A nanobody against an actinomycete carrier domain

The target is a carrier domain-containing protein from Actinomycetes, or possibly one domain of it: MDRTIHAQVLDIVREALRLDDFDPAWDFFDLGADSLTVVRIVELVRDRCGADVWITDAFDAPDVDAFAELAATRGPAADGNSAPAPVDAP

The starting binder is a nanobody (VHH) of 126 residues: QVQLVESGGGLVQAGGSLRLSCAVSGRTSSTNAVGWFRQAPGKEREFVATIWWRGGFALYADSVKGRFTISRDTAKNMVFLQMNSLKIEDTALYYCAVKLPGSSGYSYEEEGYDYWGQGTQVTVSS

In silico complex, binder last:
Amino acid sequence: MDRTIHAQVLDIVREALRLDDFDPAWDFFDLGADSLTVVRIVELVRDRCGADVWITDAFDAPDVDAFAELAATRGPAADGNSAPAPVDAP
Amino acid sequence: QVQLVESGGGLVQAGGSLRLSCAVSGRTSSTNAVGWFRQAPGKEREFVATIWWRGGFALYADSVKGRFTISRDTAKNMVFLQMNSLKIEDTALYYCAVKLPGSSGYSYEEEGYDYWGQGTQVTVSS
């Protein structure tokens, strides 16, 4: 199914947190995620969307929408402007 | 409002060790990350290490990897920076900082932090 990367990320979050629906203006932890679930979400986004995102991007994101927008700029065909410099992966 | 008090700074010989502490207190919000930054005279403040509060994951500047260890005690709301194999280049004023949940920016950048301590001096002599 060819959805935008942004939409795919929201679907991954919904699935990982077992939500029927959610407001992407909330951060992961306000939606009930723990840190290990956030790490898993990042892994799924990398695997399923091909997005070049890291756990630092998710841990520091102000909300889910900001993380999904970032992932959309770092997808396999994305031509991003200045992306944040990645830190060493854990 | 969040208050930060650093301690543990001092004078130490090169090759020695020092442990910094940061006591975090306040009544208004939880904590996303706590970081250590340092500023040598005439230089910009630079990232040293950060720890994400909820997972305990840590990140280090390349210049300190393998020598410094950040840790937290969630029961006491304290963060520590264990500094081993100290070099003259580590001489600086060391700041503790707190990044609140929902704030923008990265925990490895000073602009990502909302509250700052007054700093504790570390001086490494030859």
């Amino acid at each position: 199914m060819d959805r935008t990367i942004h939409a795919q990320v929201l679907d991954i979050v919904r699935e990982a947190l077992r939500l029927d629906d959610f407001d992407p203006a909330w951060d992961f932890f306000d939606l009930g995620a723990d840190s290990l679930t956030v790490v898993r979400i990042v892994e799924l986004v990398r695997d399923r969307c091909g997005a070049d995102v890291w756990i630092t991007d998710a841990f520091d994101a102000p909300d889910v929408d900001a993380f999904a927008e970032l992932a959309a700029t770092r997808g396999p065909a994305a031509d991003g402007n200045s992306a944040p410099a990645p830190v060493d992966a854990p | 409002q969040v208050q930060l008090v650093e301690s543990g700074g001092g004078l130490v010989q090169a090759g020695g060790s020092l442990r910094l502490s940061c006591a975090v207190s306040g009544r208004t919000s939880s904590t996303n990350a706590v970081g250590w930054f340092r500023q040598a005279p005439g230089k910009e403040r630079e990232f040293v290490a950060t720890i994400w509060w909820r997972g305990g994951f840590a990140l280090y500047a390349d210049s300190v990897k393998g020598r410094f260890t950040i840790s937290r005690d969630t029961a006491k709301n304290m963060v520590f920076l264990q500094m081993n194999s100290l070099k003259i280049e580590d001489t600086a004023l060391y700041y503790c900082a707190v990044k609140l949940p929902g704030s923008s920016g990265y925990s490895y950048e000073e602009e990502g932090y909302d509250y700052w301590g007054q700093g504790t001096q570390v001086t490494v002599s030859s």

Residues are numbered sequentially along each chain, not by an antibody scheme. The site combines a hydrophobic surface with acidic side chains. From the binder's CDR2 loop, W52 lies against target T56, F59 and D60, while F57 meets target V39, I55 and F59, and R54 rests on target F29. From CDR3, K99 and Y106 touch target D60. Hydrogen bonds join binder W52 and S107 to target D60, and binder Y106 to target D57. All structures and outcomes here are computed rather than measured, with each effect judged by comparing predicted interfaces.

The first step is A58T, in CDR2. With it in place, the binder is predicted to bind the target better than the starting design does. The alanine has no lasting contact, whereas T58 forms a main-chain hydrogen bond with the backbone of D88 in the target's C-terminal tail. Binder W52 and F57 gain contacts with tail residues V87 and A89, respectively, and binder R54 gains a backbone hydrogen bond to target S35. Since the bond to D88 needs no side chain, threonine may help by favoring an extended strand. A58T is carried forward.

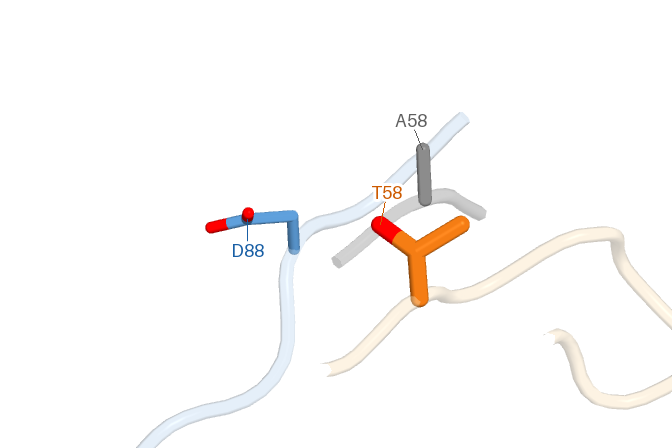
A58T beside target D88, with the old side chain in gray, the new one in orange and the target in blue. Each close-up shows one of several predicted models, with close polar atoms joined by dashes; some don't hold up in repeat predictions, and the text doesn't count them.

G56D/K99W, spanning CDR2 and CDR3, is predicted to render the binder far less potent than the best design so far. Binder G56 previously grazes target D88 and P90, and K99 lies against target D60. The variant cannot be placed reliably on the target. An added carboxylate near D88 and a bulky ring in place of a positive charge near D60 could each be harmful, but their effects cannot be separated. Neither is kept.

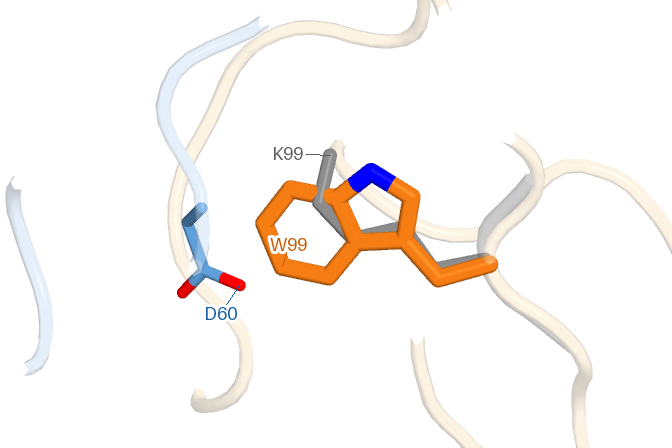
K99W near target D60, with the variant laid onto the earlier design's pose.

Swap in K99R alone and the modelled binder ends up weaker. Where lysine simply touches target D60, arginine adds a salt bridge and a hydrogen bond to that residue's backbone. However, binder Y106 loses its hydrogen bond and packing with target D57, and binder R54 loses its bond to target S35. The larger charged group seems to improve its own contacts at its neighbors' expense, and lysine stays.

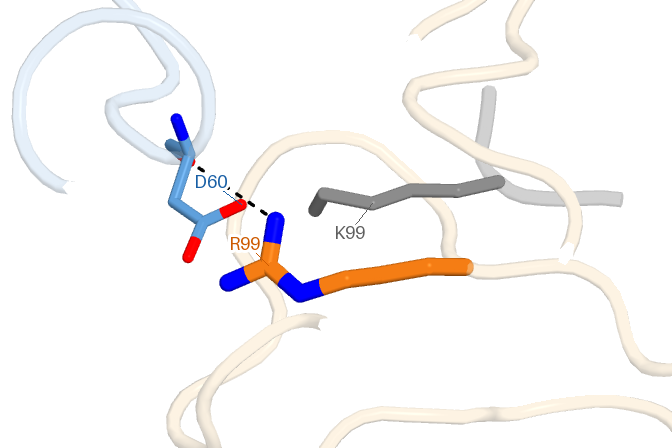
K99R beside target D60.

The computed effect of G56W, in CDR2, is strongly detrimental. Glycine only brushes target D88 and P90, and with tryptophan there is no dependable model of the complex. A position with little contact need not have room to spare: the loop may require glycine's small size or its unusual backbone freedom. Glycine is retained.

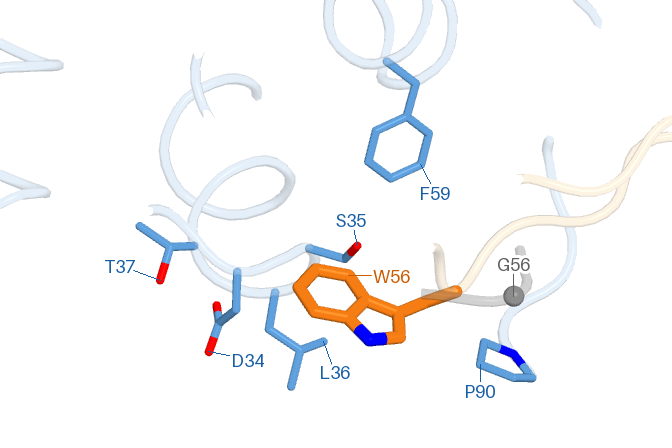
G56W laid onto the earlier design's pose, among target D34, S35, L36, T37, F59 and P90.

With P101R in place in CDR3, the binder is expected to bind better. Proline scarcely reaches target D27, but arginine forms salt bridges with both D27 and D30. Binder R54 gives up a salt bridge to D27, while T58 gains a hydrogen bond to the backbone of target D88. A long, positive side chain plausibly suits this acidic patch. P101R joins A58T in the best design so far.

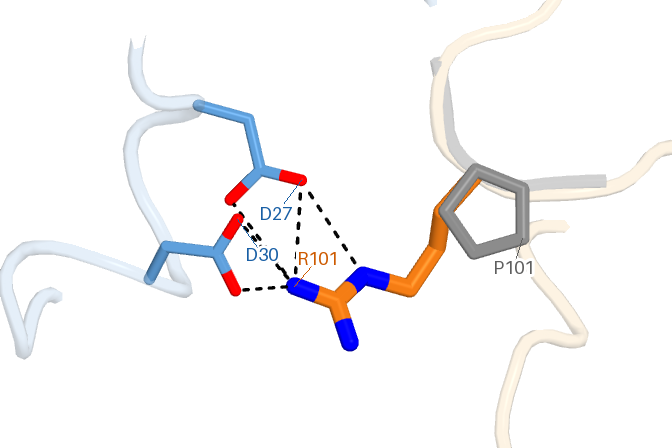
P101R with target D27 and D30.

R101Y/Y106H, both in CDR3, may render the binder much less potent, according to the prediction. No trustworthy bound arrangement emerges. Tyrosine removes the charge that binder R101 offers target D27 and D30, and histidine may be too short to reproduce the hydrogen bond from binder Y106 to target D57. Either could account for the decline, and the pair is dropped.

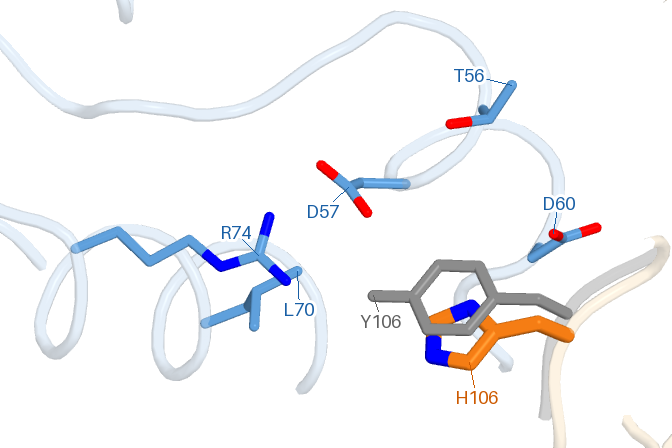
Y106H with target T56, D57, D60, L70 and R74.

Introduce S107N in CDR3 and the design ends up a far weaker binder in the calculation. Serine hydrogen-bonds to target D60 through both its backbone and its side chain, whereas the asparagine variant has no well-defined placement. Asparagine is also polar, but its longer amide probably cannot fit where the small hydroxyl does. Serine remains.

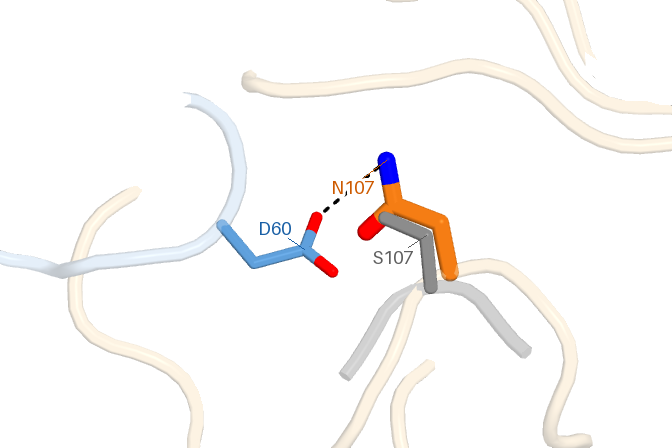
S107N beside target D60.

The predicted effect of Y108N, also in CDR3, is detrimental. Tyrosine rests on target T56, while asparagine touches target V87 instead. Binder W52 and F57 lose their respective contacts with target V87 and A89. Binder R54 gains salt bridges to target D27 and D30, and the backbone bond to target S35 passes from R54 to G55. These gains apparently do not repay the lost aromatic packing, and the mutation is set aside.

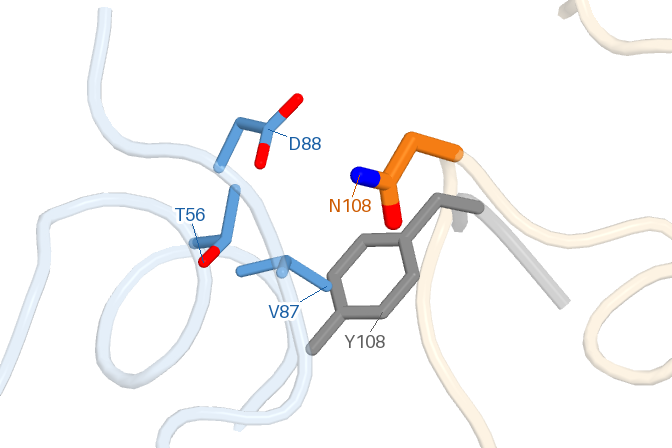
Y108N with target T56, V87 and D88.

With L59Y in place in CDR2, the binder is predicted to bind less well. Leucine lies against target A85 and V87. Tyrosine keeps these contacts and extends to target P84, while binder R54 loses its backbone bond to target S35. The contacts do not clearly explain the result, but touching more of the tail brings no net benefit here. Leucine is kept.

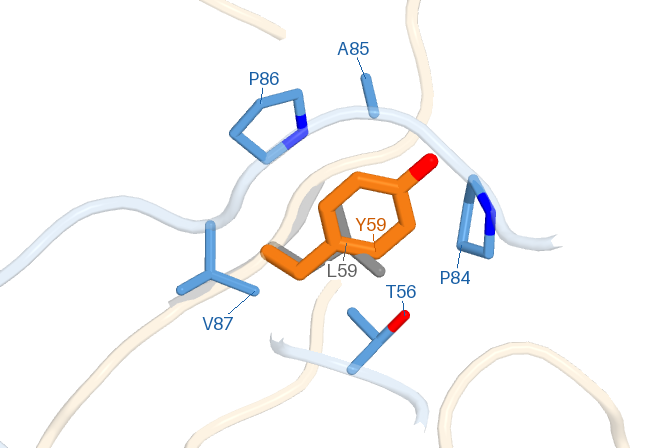
L59Y with target T56, P84, A85, P86 and V87.

G56A/L59I, both in CDR2, is expected to render the binder far less potent. Binder A56 makes no persistent contact, and I59 touches target T56 and V87 where leucine touches A85 and V87. The backbone pairing of binder T58 with target D88 disappears, as do the contact of W52 with target V87 and the bond from R54 to target S35, although R54 gains salt bridges to target D27 and D30. Either mutation might disturb the fit against the tail, and both are discarded.

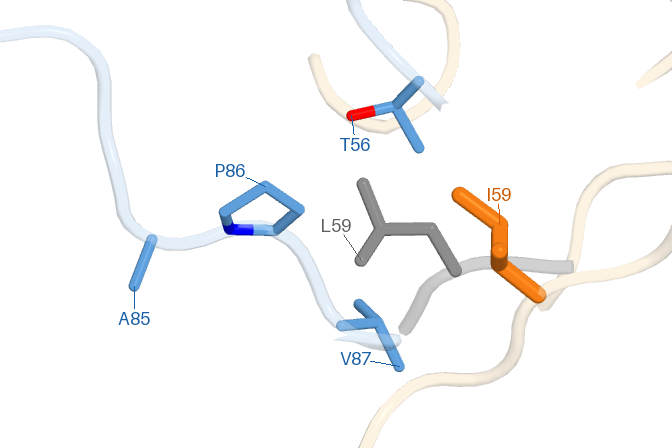
L59I with target T56, A85, P86 and V87.

Swap in F57I, in the same loop, and predicted binding ends up much weaker. In the best design so far, binder F57 lies between S35, V39 and F59 on the target's helices and V87, A89 and P90 on its tail. With isoleucine, the complex is no longer modelled with confidence. A shorter, branched side chain probably cannot span these surfaces as the flat ring does, so phenylalanine stays.

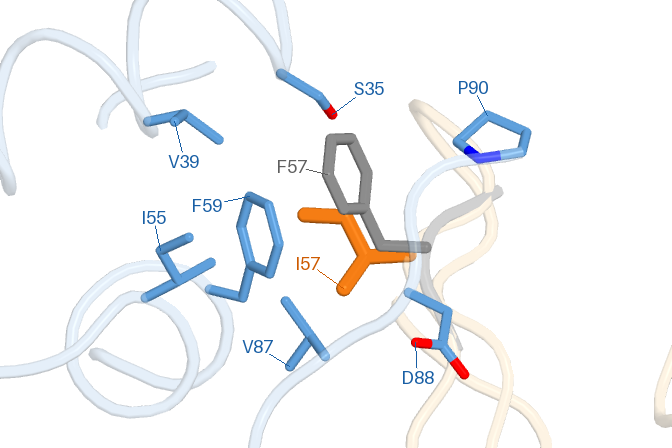
F57I laid onto the earlier design's pose, among target S35, V39, I55, F59, V87, D88 and P90.

The modelled effect of W52F, in CDR2, is severely detrimental. Phenylalanine still meets target T56, F59 and D60, but it loses tryptophan's hydrogen bond to D60 and its reach to V87. Among other shifts, binder F57 parts from target A89 and P90. Aromatic character alone seems insufficient without the indole's breadth and NH donor. Tryptophan is retained.

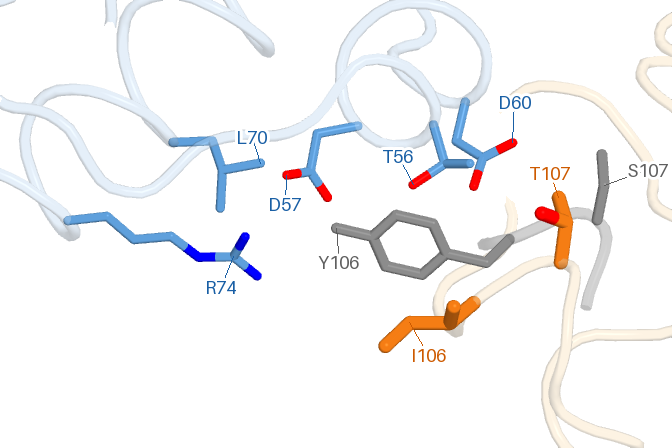
Y106I/S107T with target T56, D57, D60, L70 and R74.

With Y106I/S107T in place in CDR3, a pair tried just before W52F on the same design, the binder is predicted to bind far worse. The variant's position on the target is uncertain. Isoleucine cannot supply tyrosine's hydrogen bond to target D57, and threonine's extra methyl group may crowd the spot where serine bonds to target D60. The loss cannot be assigned to either mutation alone, and neither is kept.

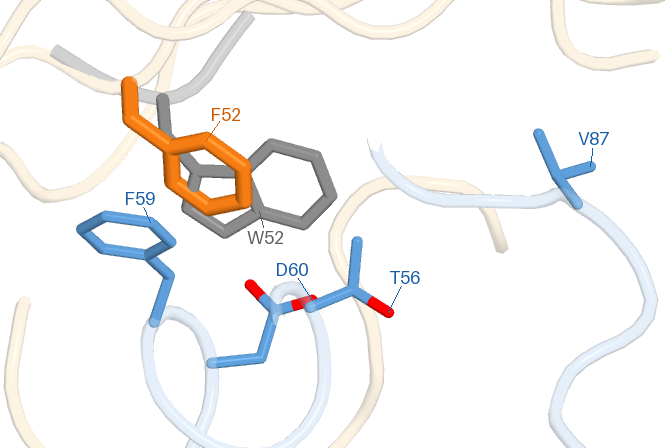
W52F with target T56, F59, D60 and V87.

Y106W, in CDR3, is predicted to render the binder much less potent. Tryptophan preserves the packing against target D57 and D60 but not the hydrogen bond to D57. Binder T58 also loses a hydrogen bond to the backbone of target D88, and L59 leaves target A85. Together with the histidine and isoleucine variants, this suggests that the placement of the tyrosine hydroxyl matters. Tyrosine stays.

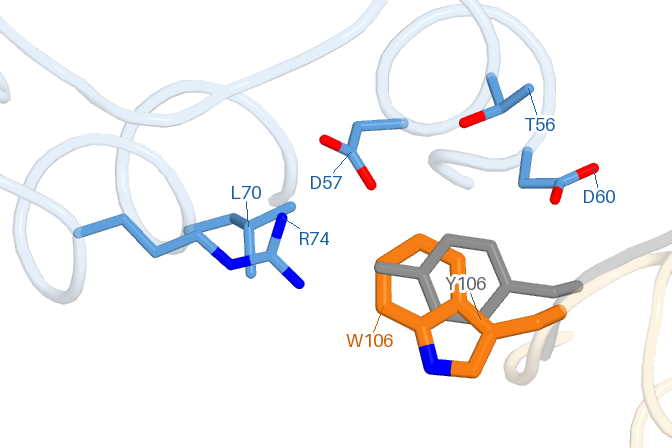
Y106W with target T56, D57, D60, L70 and R74.

Put N32V into CDR1 and the computed binder ends up far weaker. Asparagine hydrogen-bonds to target D60 and to the backbone of target F59. Valine's side chain can do neither, which probably explains why no convincing complex is found. The mutation is dropped.

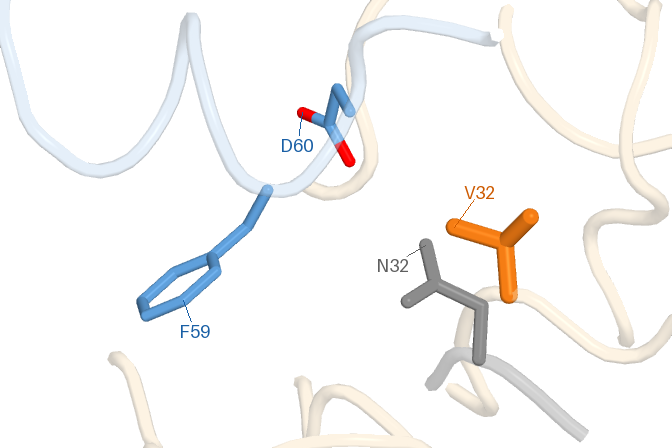
N32V with target F59 and D60.

The predicted effect of T31I/G55A, in CDR1 and CDR2, is strongly favorable. Binder position 31 has no lasting target contact before or after. Binder G55 only skims target S35 and P90, whereas A55 settles against target F59. Binder R54 gains salt bridges to target D27 and D30, and K99 bonds to the backbone of target D60. The bond from R54 to target S35 is lost, as is one from T58 to target D88, though the main-chain pairing survives. The new methyl group may fill a small hydrophobic gap, but a contribution from T31I cannot be excluded. Both are kept.

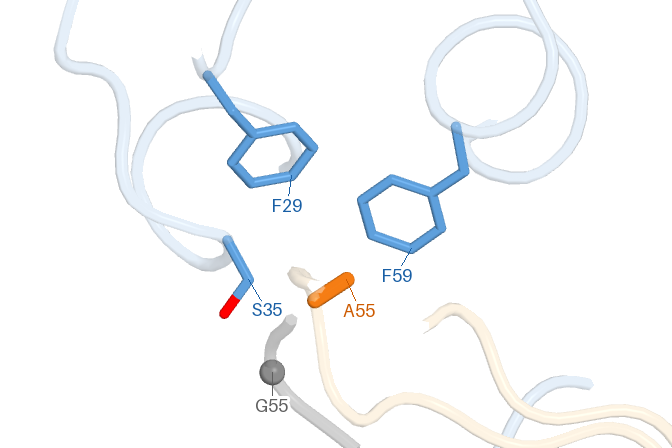
G55A with target F29, S35 and F59.

The best design overall carries T31I/G55A/A58T/P101R, has a confidently modelled interface and is predicted to bind far better than the starting nanobody: QVQLVESGGGLVQAGGSLRLSCAVSGRTSSINAVGWFRQAPGKEREFVATIWWRAGFTLYADSVKGRFTISRDTAKNMVFLQMNSLKIEDTALYYCAVKLRGSSGYSYEEEGYDYWGQGTQVTVSS

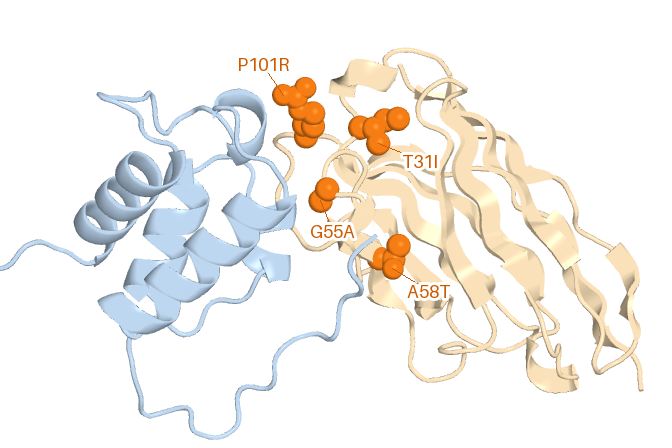
The final complex, with the target in pale blue, the binder in pale orange and the side chains that differ from the start as orange spheres.

The predictions favor a binder that surrounds target D60 with well-placed hydrogen-bond donors: asparagine at 32, tryptophan at 52, lysine at 99 and serine at 107, with tyrosine at 106 reaching target D57 and R74. The hydrophobic surface around target F59 suits the rings of binder W52 and F57, and apparently a small alanine at 55, tested only together with I31. Target D27 and D30 favor positive charge, supplied by binder R54 and R101. The target's tail is best met by backbone pairing from T58 and packing from W52, F57 and L59.

They disfavor shrinking the binder's aromatic residues at 52, 57 and 108, enlarging G56 or L59, and exchanging the donors around target D57 and D60, even for chemically similar residues. A new local contact is expected to help only when the surrounding interface remains largely intact.